Our target was an endoribonuclease L-PSP family protein from Burkholderiales, possibly a single domain of it: MQIIDTSALPAPAGHYSRVVAQSGFVYLSGVLPSAAGTDPVKHDFRQQAQAVLRQCEQVLAAAGCTYADVVQATAYIVGSENWGVFNEVYAGFLGPHKPARTVVPVAELHYGYLVEVQLVAFNPRLAGAD

The starting design was an 81-residue minibinder: SPFRGLELREAFERLRSLWRAAKRPSGKARLIEEAAKALGVGDEKALKEHAKEIVRRLEAGEDPEALLDEAKKFIIQHLPQ

Here is the predicted structure of the unmutated complex.
């Protein structure tokens, strides 16, 4: 297992790695809008979803990936009424790419955020025999 | 700490009130540090460097309200997950 260098981003504040790679698969920890400095009180669901997906793009780039390399996406949302807005924002970032996906309505997220996203991507350059 | 036990929204509301009342740059910067620590920010080095920067910018005459907004982003980006 390789921990990917994300030193351009603030260090993880907890017992986790931001990104790990194993056999070419790239696993992101869940990304909250807090990673982008987004205030959960000032910003609505659409703004938070955009901030999360923009941040995920930067984290993917640290592993040499883009959204086109994503194989699985899991989204946790507060308020199932926000599902349609999530679909719109998500499709905007993913474009024609349609990886495996699950959207899970939850009771609450840390710090009062409304959305958290976890991605798995594949980078064949990281599939070496280590 | 005037922020002990507060959740994020409550801490930020109190921070804004205390920020506006504090007269000196060092007092304003200390409020940012205290709020951050109460919210669980553990990167002491980053907090100290940020506090020095806040003092310098206030002394240079930058808008205190804009600086508070920037400091809130700093706190949020360093929150434990």
């Amino acid at each position: 297992m390789q921990i990917i260098d994300t030193s351009a981003l603030p260090a993880p504040a907890g017992h986790y790695s931001r990104v790990v790679a194993q056999s070419g698969f790239v696993y992101l920890s869940g990304v909250l809008p807090s990673a982008a400095g987004t205030d959960p009180v000032k910003h609505d669901f659409r703004q938070q979803a955009q901030a999360v997906l923009r941040q995920c793009e930067q984290v993917l780039a640290a592993a040499g990936c883009t959204y086109a390399d994503v194989v699985q996406a899991t989204a946790y949302i507060v308020g199932s009424e926000n599902w349609g807005v999530f679909n719109e924002v998500y499709a905007g970032f993913l474009g024609p790419h349609k990886p495996a996906r699950t959207v899970v309505p939850v009771a609450e997220l840390h710090y009062g955020y409304l959305v958290e996203v976890q991605l798995v991507a594949f980078n064949p350059r990281l599939a070496g025999a280590d | 700490s005037p922020f002990r036990g507060l959740e994020l929204r409550e801490a930020f509301e109190r921070l804004r009130s205390l920020w506006r009342a504090a007269k000196r740059p060092s007092g304003k910067a200390r409020l940012i540090e205290e709020a951050a620590k109460a919210l669980g920010v553990g990167d002491e080095k980053a907090l100290k460097e940020h506090a020095k920067e806040i003092v310098r910018r206030l002394e240079a005459g930058e808008d205190p309200e804009a600086l508070l907004d920037e400091a809130k982003k700093f706190i949020i980006q360093h929150l434990p997950q």

The site was mostly loops. It took in the target's P10 and A13 through Y16, a stretch from L32 to K42 with a short helix at S34 through A36, and H110 through Y113. The binder met it with helix 1, helix 4 and its C-terminal tail. Every structure and binding change here was computed, and none was measured in the lab.

## Candidate 1: L8F/I76V

We began with L8F/I76V. The binder's L8, in helix 1, rested on target P40, while I76, in helix 4, lay against target S34, G37, T38 and D39. Now, when it came to this pair, predicted binding got worse. No reliable pose emerged. Valine may have underfilled its space, or phenylalanine crowded the proline. The starting design remained the current lead.

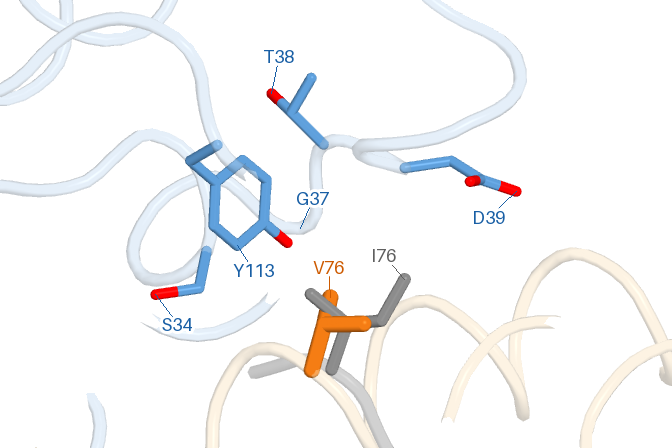
I76V beside target S34, G37, T38, D39 and Y113, with the old side chain gray, the new one orange and target residues blue. Here and below, any dashes link polar atoms that lie close in one sampled model; the description keeps to bonds found in a majority of the models.

## Candidate 2: R9Y/I76A

In helix 1, the binder's R9 leaned on target V41, and I76 covered target S34 and G37 through D39. For predicted binding, R9Y/I76A was harmful. The placement was uncertain. Alanine removes most of isoleucine's packing surface, a plausible cost, though the tyrosine could also have contributed.

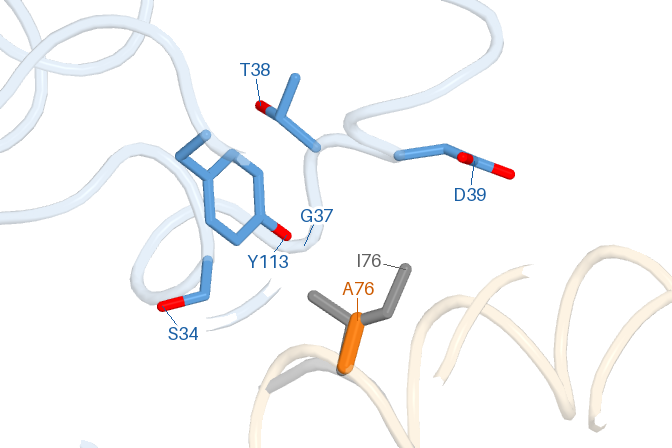
I76A laid onto the earlier pose, near target S34 and G37 through D39.

## Candidate 3: R9D/K73R/Q77M

Here R9 gave up its place on target V41 to aspartate, alongside two substitutions in helix 4, where K73 grazed target G37 and Q77 lay on target A36 and G37. The modelled hold was neither tighter nor looser, so none was kept. D9 only brushed V41 and M77 touched just G37, but R73 packed on G37 and hydrogen-bonded to the A36 backbone. Gains and losses may have cancelled.

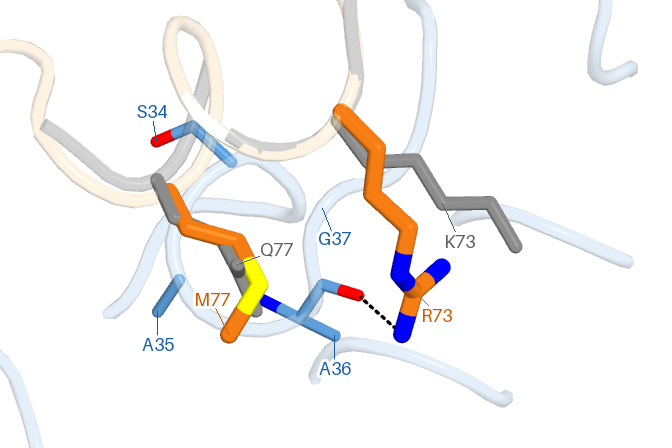
Q77M and K73R beside target S34 through G37.

## Candidate 4: P80N

In the binder's tail, P80 sat on target A13 and made a backbone hydrogen bond to target Y111. The computed effect of P80N on binding was detrimental, and the pose became unreliable. Proline's ring restricts the backbone, so it probably held the tail in a useful shape that the more flexible asparagine did not.

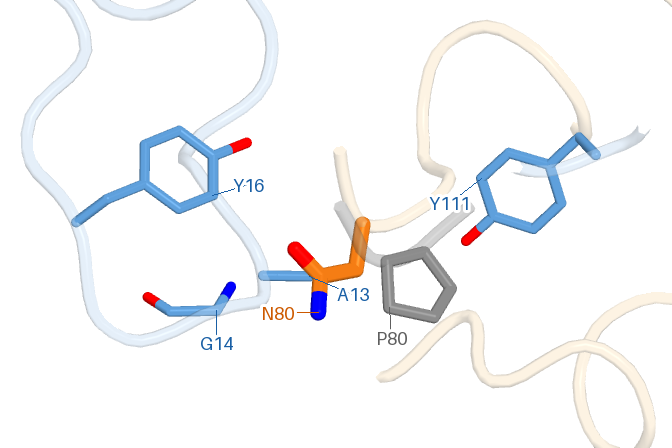
P80N with target A13, G14, Y16 and Y111.

## Candidate 5: D69L/P80E

The binder's D69, in helix 4, just reached target K42, and P80 contacted target A13 and Y111. Introduced into the current lead, D69L/P80E produced a loss in predicted binding. There was no dependable pose to inspect. Losing proline was again a suspect, as was removing an acid near a lysine.

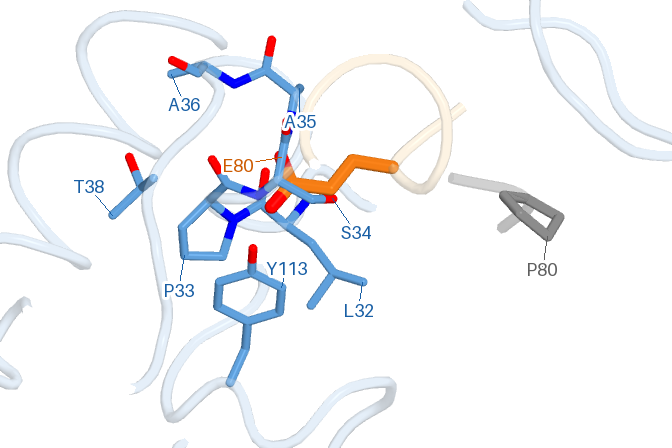
P80E laid onto the earlier pose, with target L32 through A36, T38 and Y113.

## Candidate 6: Q81H

The binder's last residue, Q81, packed on target Y16 and shared a backbone-to-backbone hydrogen bond with target A13. With Q81H applied, binding was predicted to be enhanced, and this became the current lead.

H81 kept the A13 bond, packed against target H110 and Y111, and hydrogen-bonded to H110. The binder's Q77 also gained a hydrogen bond to the backbone of target A35. Histidine offers both a flat face and polar nitrogens, which likely suited that aromatic corner.

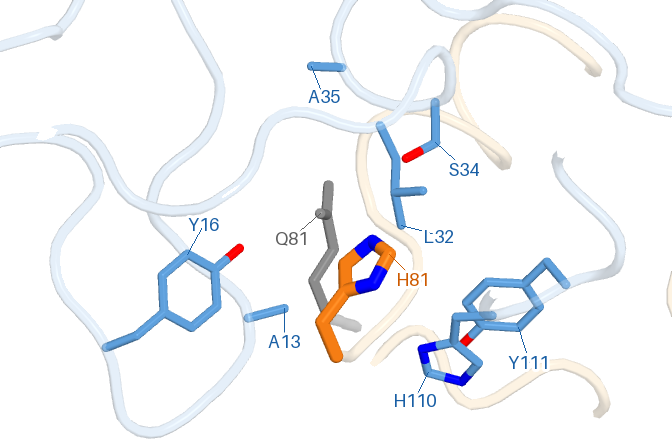
Q81H among target A13, Y16, S34, H110 and Y111.

## Candidate 7: H78L/P80N

At the end of helix 4, H78 rested on target P10, and P80 still bonded through its backbone to target Y111. When it came to H78L/P80N, predicted binding got much worse. No convincing pose was found. P80N had already been costly alone, so we could not judge the leucine.

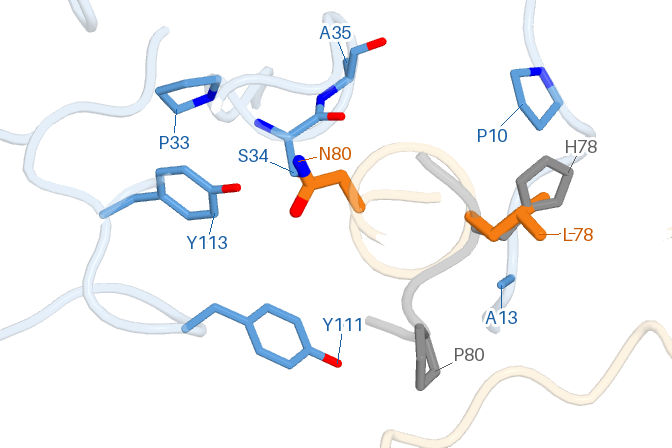
P80N and H78L laid onto the earlier pose, near target P10, A13 and Y111.

## Candidate 8: L8E/P80K

These substitutions put charges in place of L8, on target P40, and P80, bonded to target Y111. For modelled binding, L8E/P80K was very harmful. The binder had no clear placement. Glutamate is a poor partner for a nonpolar ring, and lysine lacks proline's rigidity, so either could have been responsible.

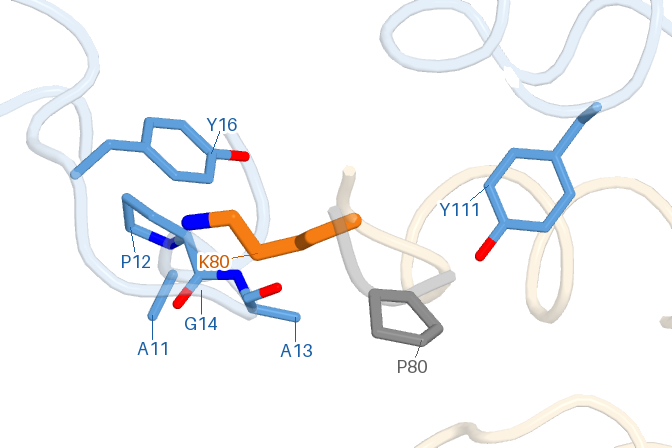
P80K laid onto the earlier pose, beside target A11 through G14, Y16 and Y111.

## Candidate 9: I76M/P80A

This pair stayed nonpolar, replacing I76 against target S34 and G37 through D39, and P80 at target Y111. The predicted hold with I76M/P80A was far looser, with no trustworthy pose. Both new residues allow more motion than the old ones, which suggested that shape mattered beyond hydrophobicity.

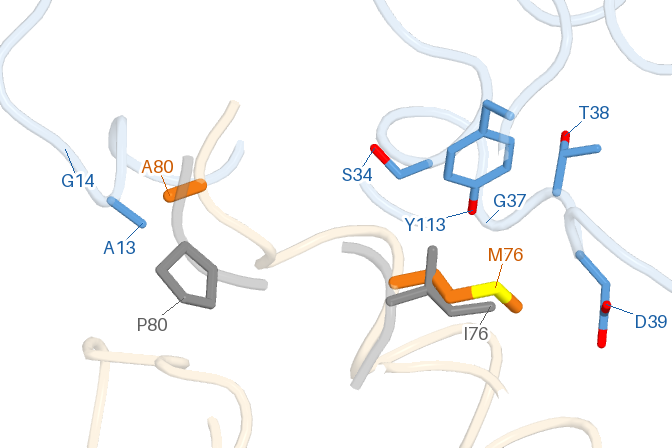
I76M and P80A with target A13, G14, S34 and G37 through D39.

## Candidate 10: L8F/L79V

Two binder leucines changed here: L8, on target P40, and L79, a tail residue on target Y111. The effect of L8F/L79V on predicted binding was strongly detrimental. The pose was unresolved, and this candidate could not tell us whether the larger or the smaller side chain was at fault.

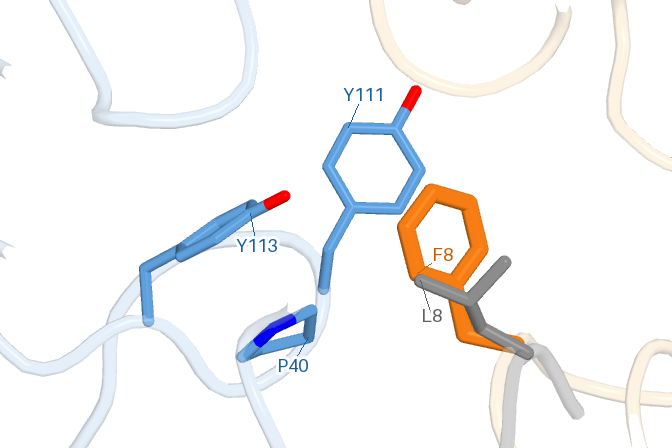
L8F near target P40, Y111 and Y113.

## Candidate 11: R9K

R9K exchanged one long basic side chain for another where the binder leaned on target V41. Introduced into the current lead, it produced no real change in computed binding and was set aside. K9 packed on V41 too, probably because that contact used the hydrocarbon stem both residues share.

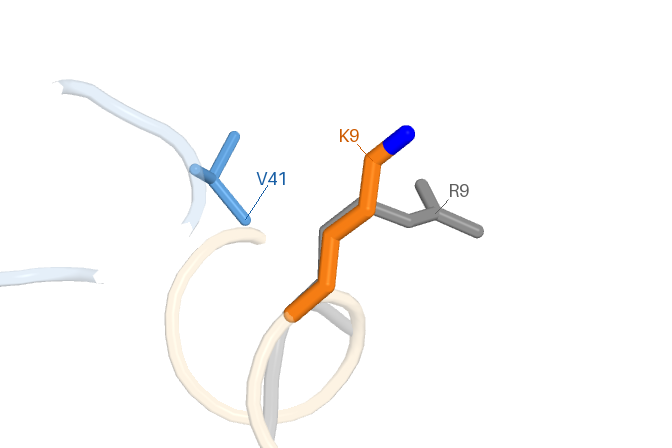
R9K against target V41.

## Candidate 12: L8V

L8V shortened the binder side chain resting on target P40. With it applied, predicted binding was reduced. V8 touched target Y111 instead, and although the binder's Q77 picked up target P10, its H81 stopped packing on target H110. Valine seemed too short to keep the P40 contact, and the interface shifted.

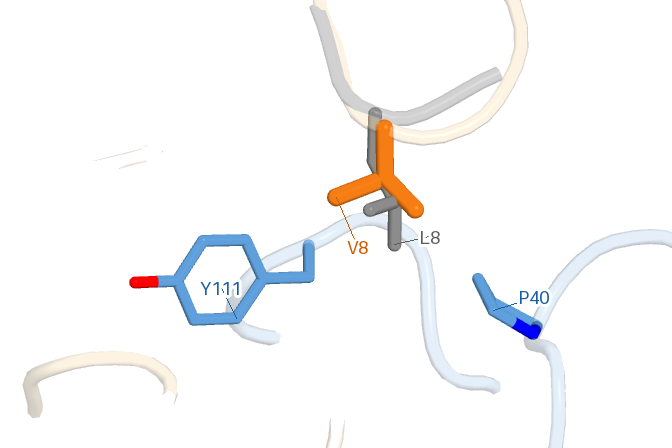
L8V with target P40 and Y111.

## Candidate 13: L79V

Next came L79V by itself, at the tail position packed against target Y111. As for predicted binding, it got much worse, and no reliable pose remained. So this substitution was enough to account for the result of L8F/L79V. Valine, shorter and branched closer to the backbone, probably could not meet the tyrosine as leucine did.

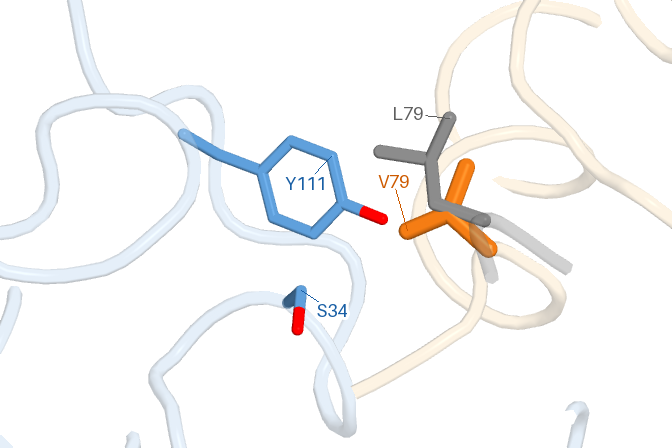
L79V near target S34 and Y111.

## Candidate 14: K72E/I76Q/Q77H

All three positions lay in helix 4. K72 skimmed target D39, I76 covered target S34 and G37 through D39, and Q77 lay on target A36 and G37 while bonding to the A35 backbone. For predicted binding, the trio was very harmful. Without a credible pose we could only list suspects: an acid facing D39, a polar group at a packing position, and a disturbed hydrogen bond.

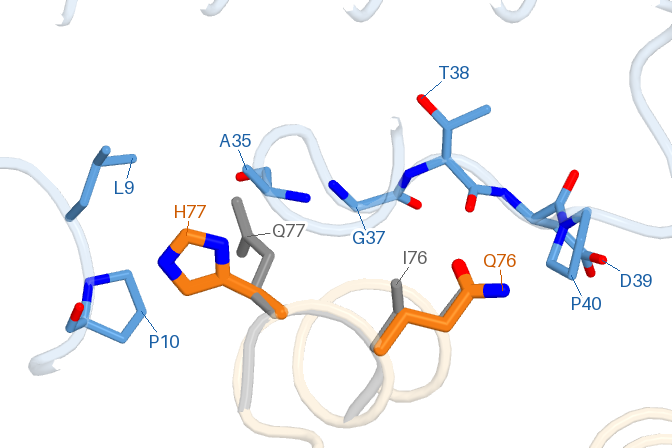
I76Q and Q77H laid onto the earlier pose, near target P10, A35 and G37 through P40.

## Candidate 15: R9K/H78R

The binder's R9 lay on target V41, and its H78 on target P10. With R9K/H78R, the modelled hold was tighter, and both substitutions went into the current lead. K9 and R78 kept those same partners, so the contacts did not explain the gain. Since R9K alone had been neutral, H78R was the likelier source, by itself or together with the lysine.

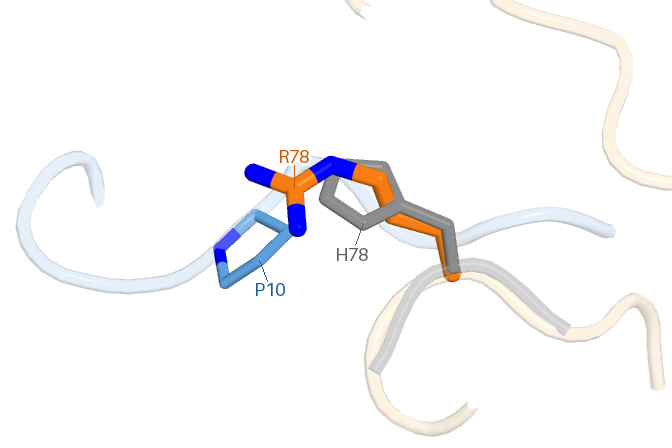
H78R against target P10.

## Candidate 16: F12M/E13I/R16E

Along helix 1, F12 hardly reached target D39, and E13 and R16 had no consistent contact with the target. The predicted effect of F12M/E13I/R16E on binding was favorable, and this became the current lead.

M12 packed on target D39, I13 packed on target V41, and E16 formed a salt bridge with target K42. The binder's L8 also gained target Y113, and its K9 gained target P40 and G112. A hydrophobe now faced a valine and an acid faced a lysine, which likely helped, but no single substitution could claim the credit.

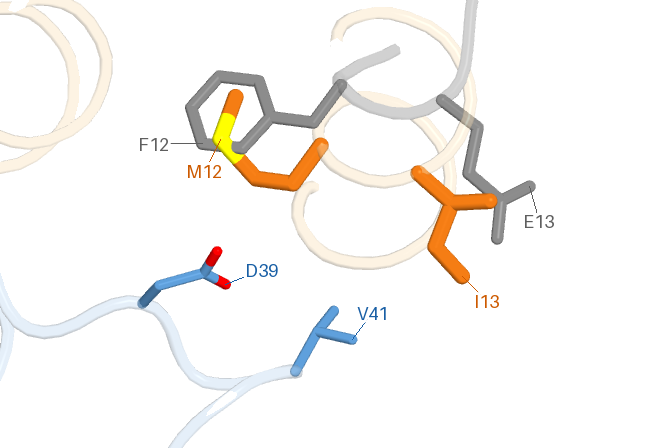
F12M and E13I beside target D39 and V41.

## Candidate 17: I76L/Q77T/P80I

The binder's I76 covered target S34 and G37 through D39, Q77 engaged target A35 through G37, and P80 bonded to target Y111. Introduced into the current lead, I76L/Q77T/P80I produced a large loss in predicted binding.

L76 touched only G37 and D39, and T77 traded glutamine's contacts for a backbone bond to S34. I80 kept the Y111 bond and touched target A13. H81 lost hydrogen bonds to target A13 and S34, picking up target Y16, G30 and L32, while M12 left D39. The new contacts apparently did not make up for the old arrangement.

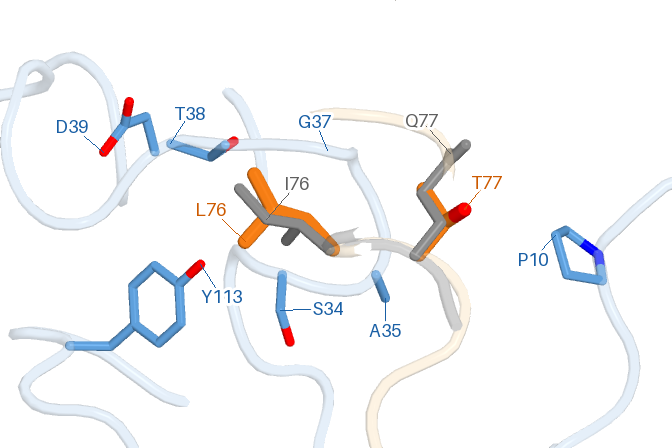
I76L and Q77T with target P10, S34, A35 and G37 through D39.

## Candidate 18: K73R/L79F

The binder's K73 now packed on target G37, and L79 on target Y111. With K73R/L79F applied, binding was expected to be greatly reduced. No firm placement was found. K73R had appeared in a neutral candidate, so suspicion fell on phenylalanine. Together with L79V, this hinted at a fit specific to leucine.

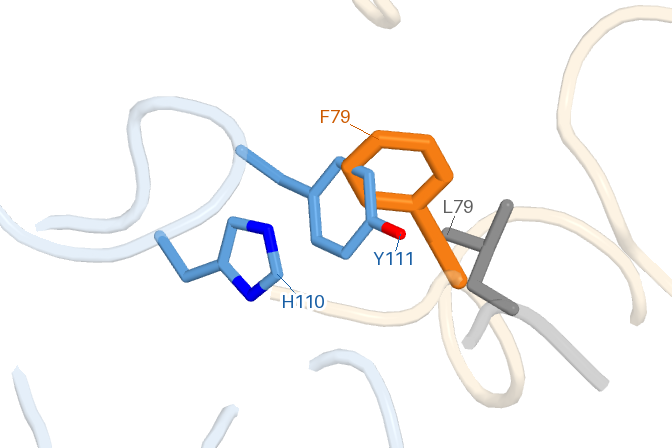
L79F laid onto the earlier pose, beside target H110 and Y111.

## Candidate 19: K9Y/I76S

The binder's K9 touched target P40, V41 and G112, and I76 still lay on target S34 and G37 through D39. When it came to K9Y/I76S, predicted binding got much worse. The pose was again uncertain. Small, polar serine probably gave up isoleucine's packing, though a bulky tyrosine may have added to the cost.

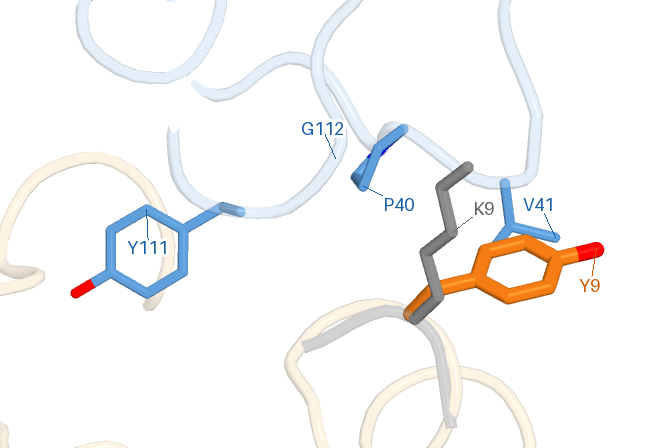
K9Y laid onto the earlier pose, near target P40, V41, Y111 and G112.

## The design and the site

The best design overall was candidate 16, carrying R9K/F12M/E13I/R16E/H78R/Q81H: SPFRGLELKEAMIRLESLWRAAKRPSGKARLIEEAAKALGVGDEKALKEHAKEIVRRLEAGEDPEALLDEAKKFIIQRLPH

It was predicted to bind far better than the starting design, with a confidently modelled interface.

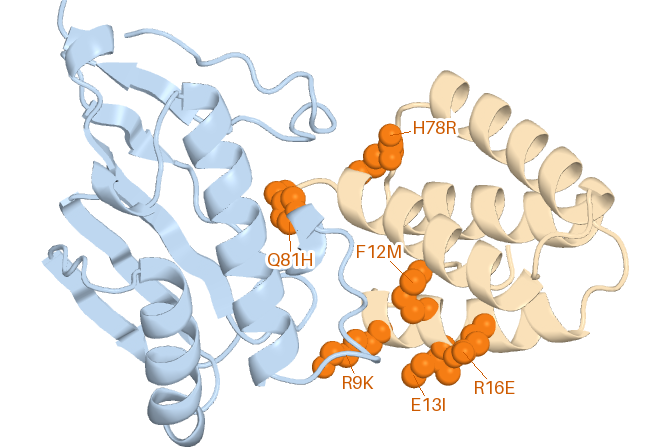
The whole final complex, with the target pale blue, the binder pale orange and the side chains that differ from the start as orange spheres.

So what did this target want? In the binder's tail, the predictions favored leucine at 79 against target Y111, proline at 80, and histidine at 81, bonding to target A13, S34 and H110. In helix 4, they favored isoleucine at 76 across target S34 and G37 through D39, glutamine at 77 reaching the A35 backbone, and arginine at 78 on target P10.

In helix 1, they favored leucine at 8 against target P40, Y111 and Y113, a long, flexible side chain at 9, and, as a group, hydrophobes at 12 and 13 with an acid at 16 for target K42. The binder's K72 also formed a salt bridge with target D39, although it and R20 sat near the like charge of K42.

The predictions argued against shortening L8 or L79 and against replacing P80. Every candidate that changed I76 also lost predicted binding, though always with other substitutions present. They favored keeping those close-fitting residues and adding complementary contacts around them.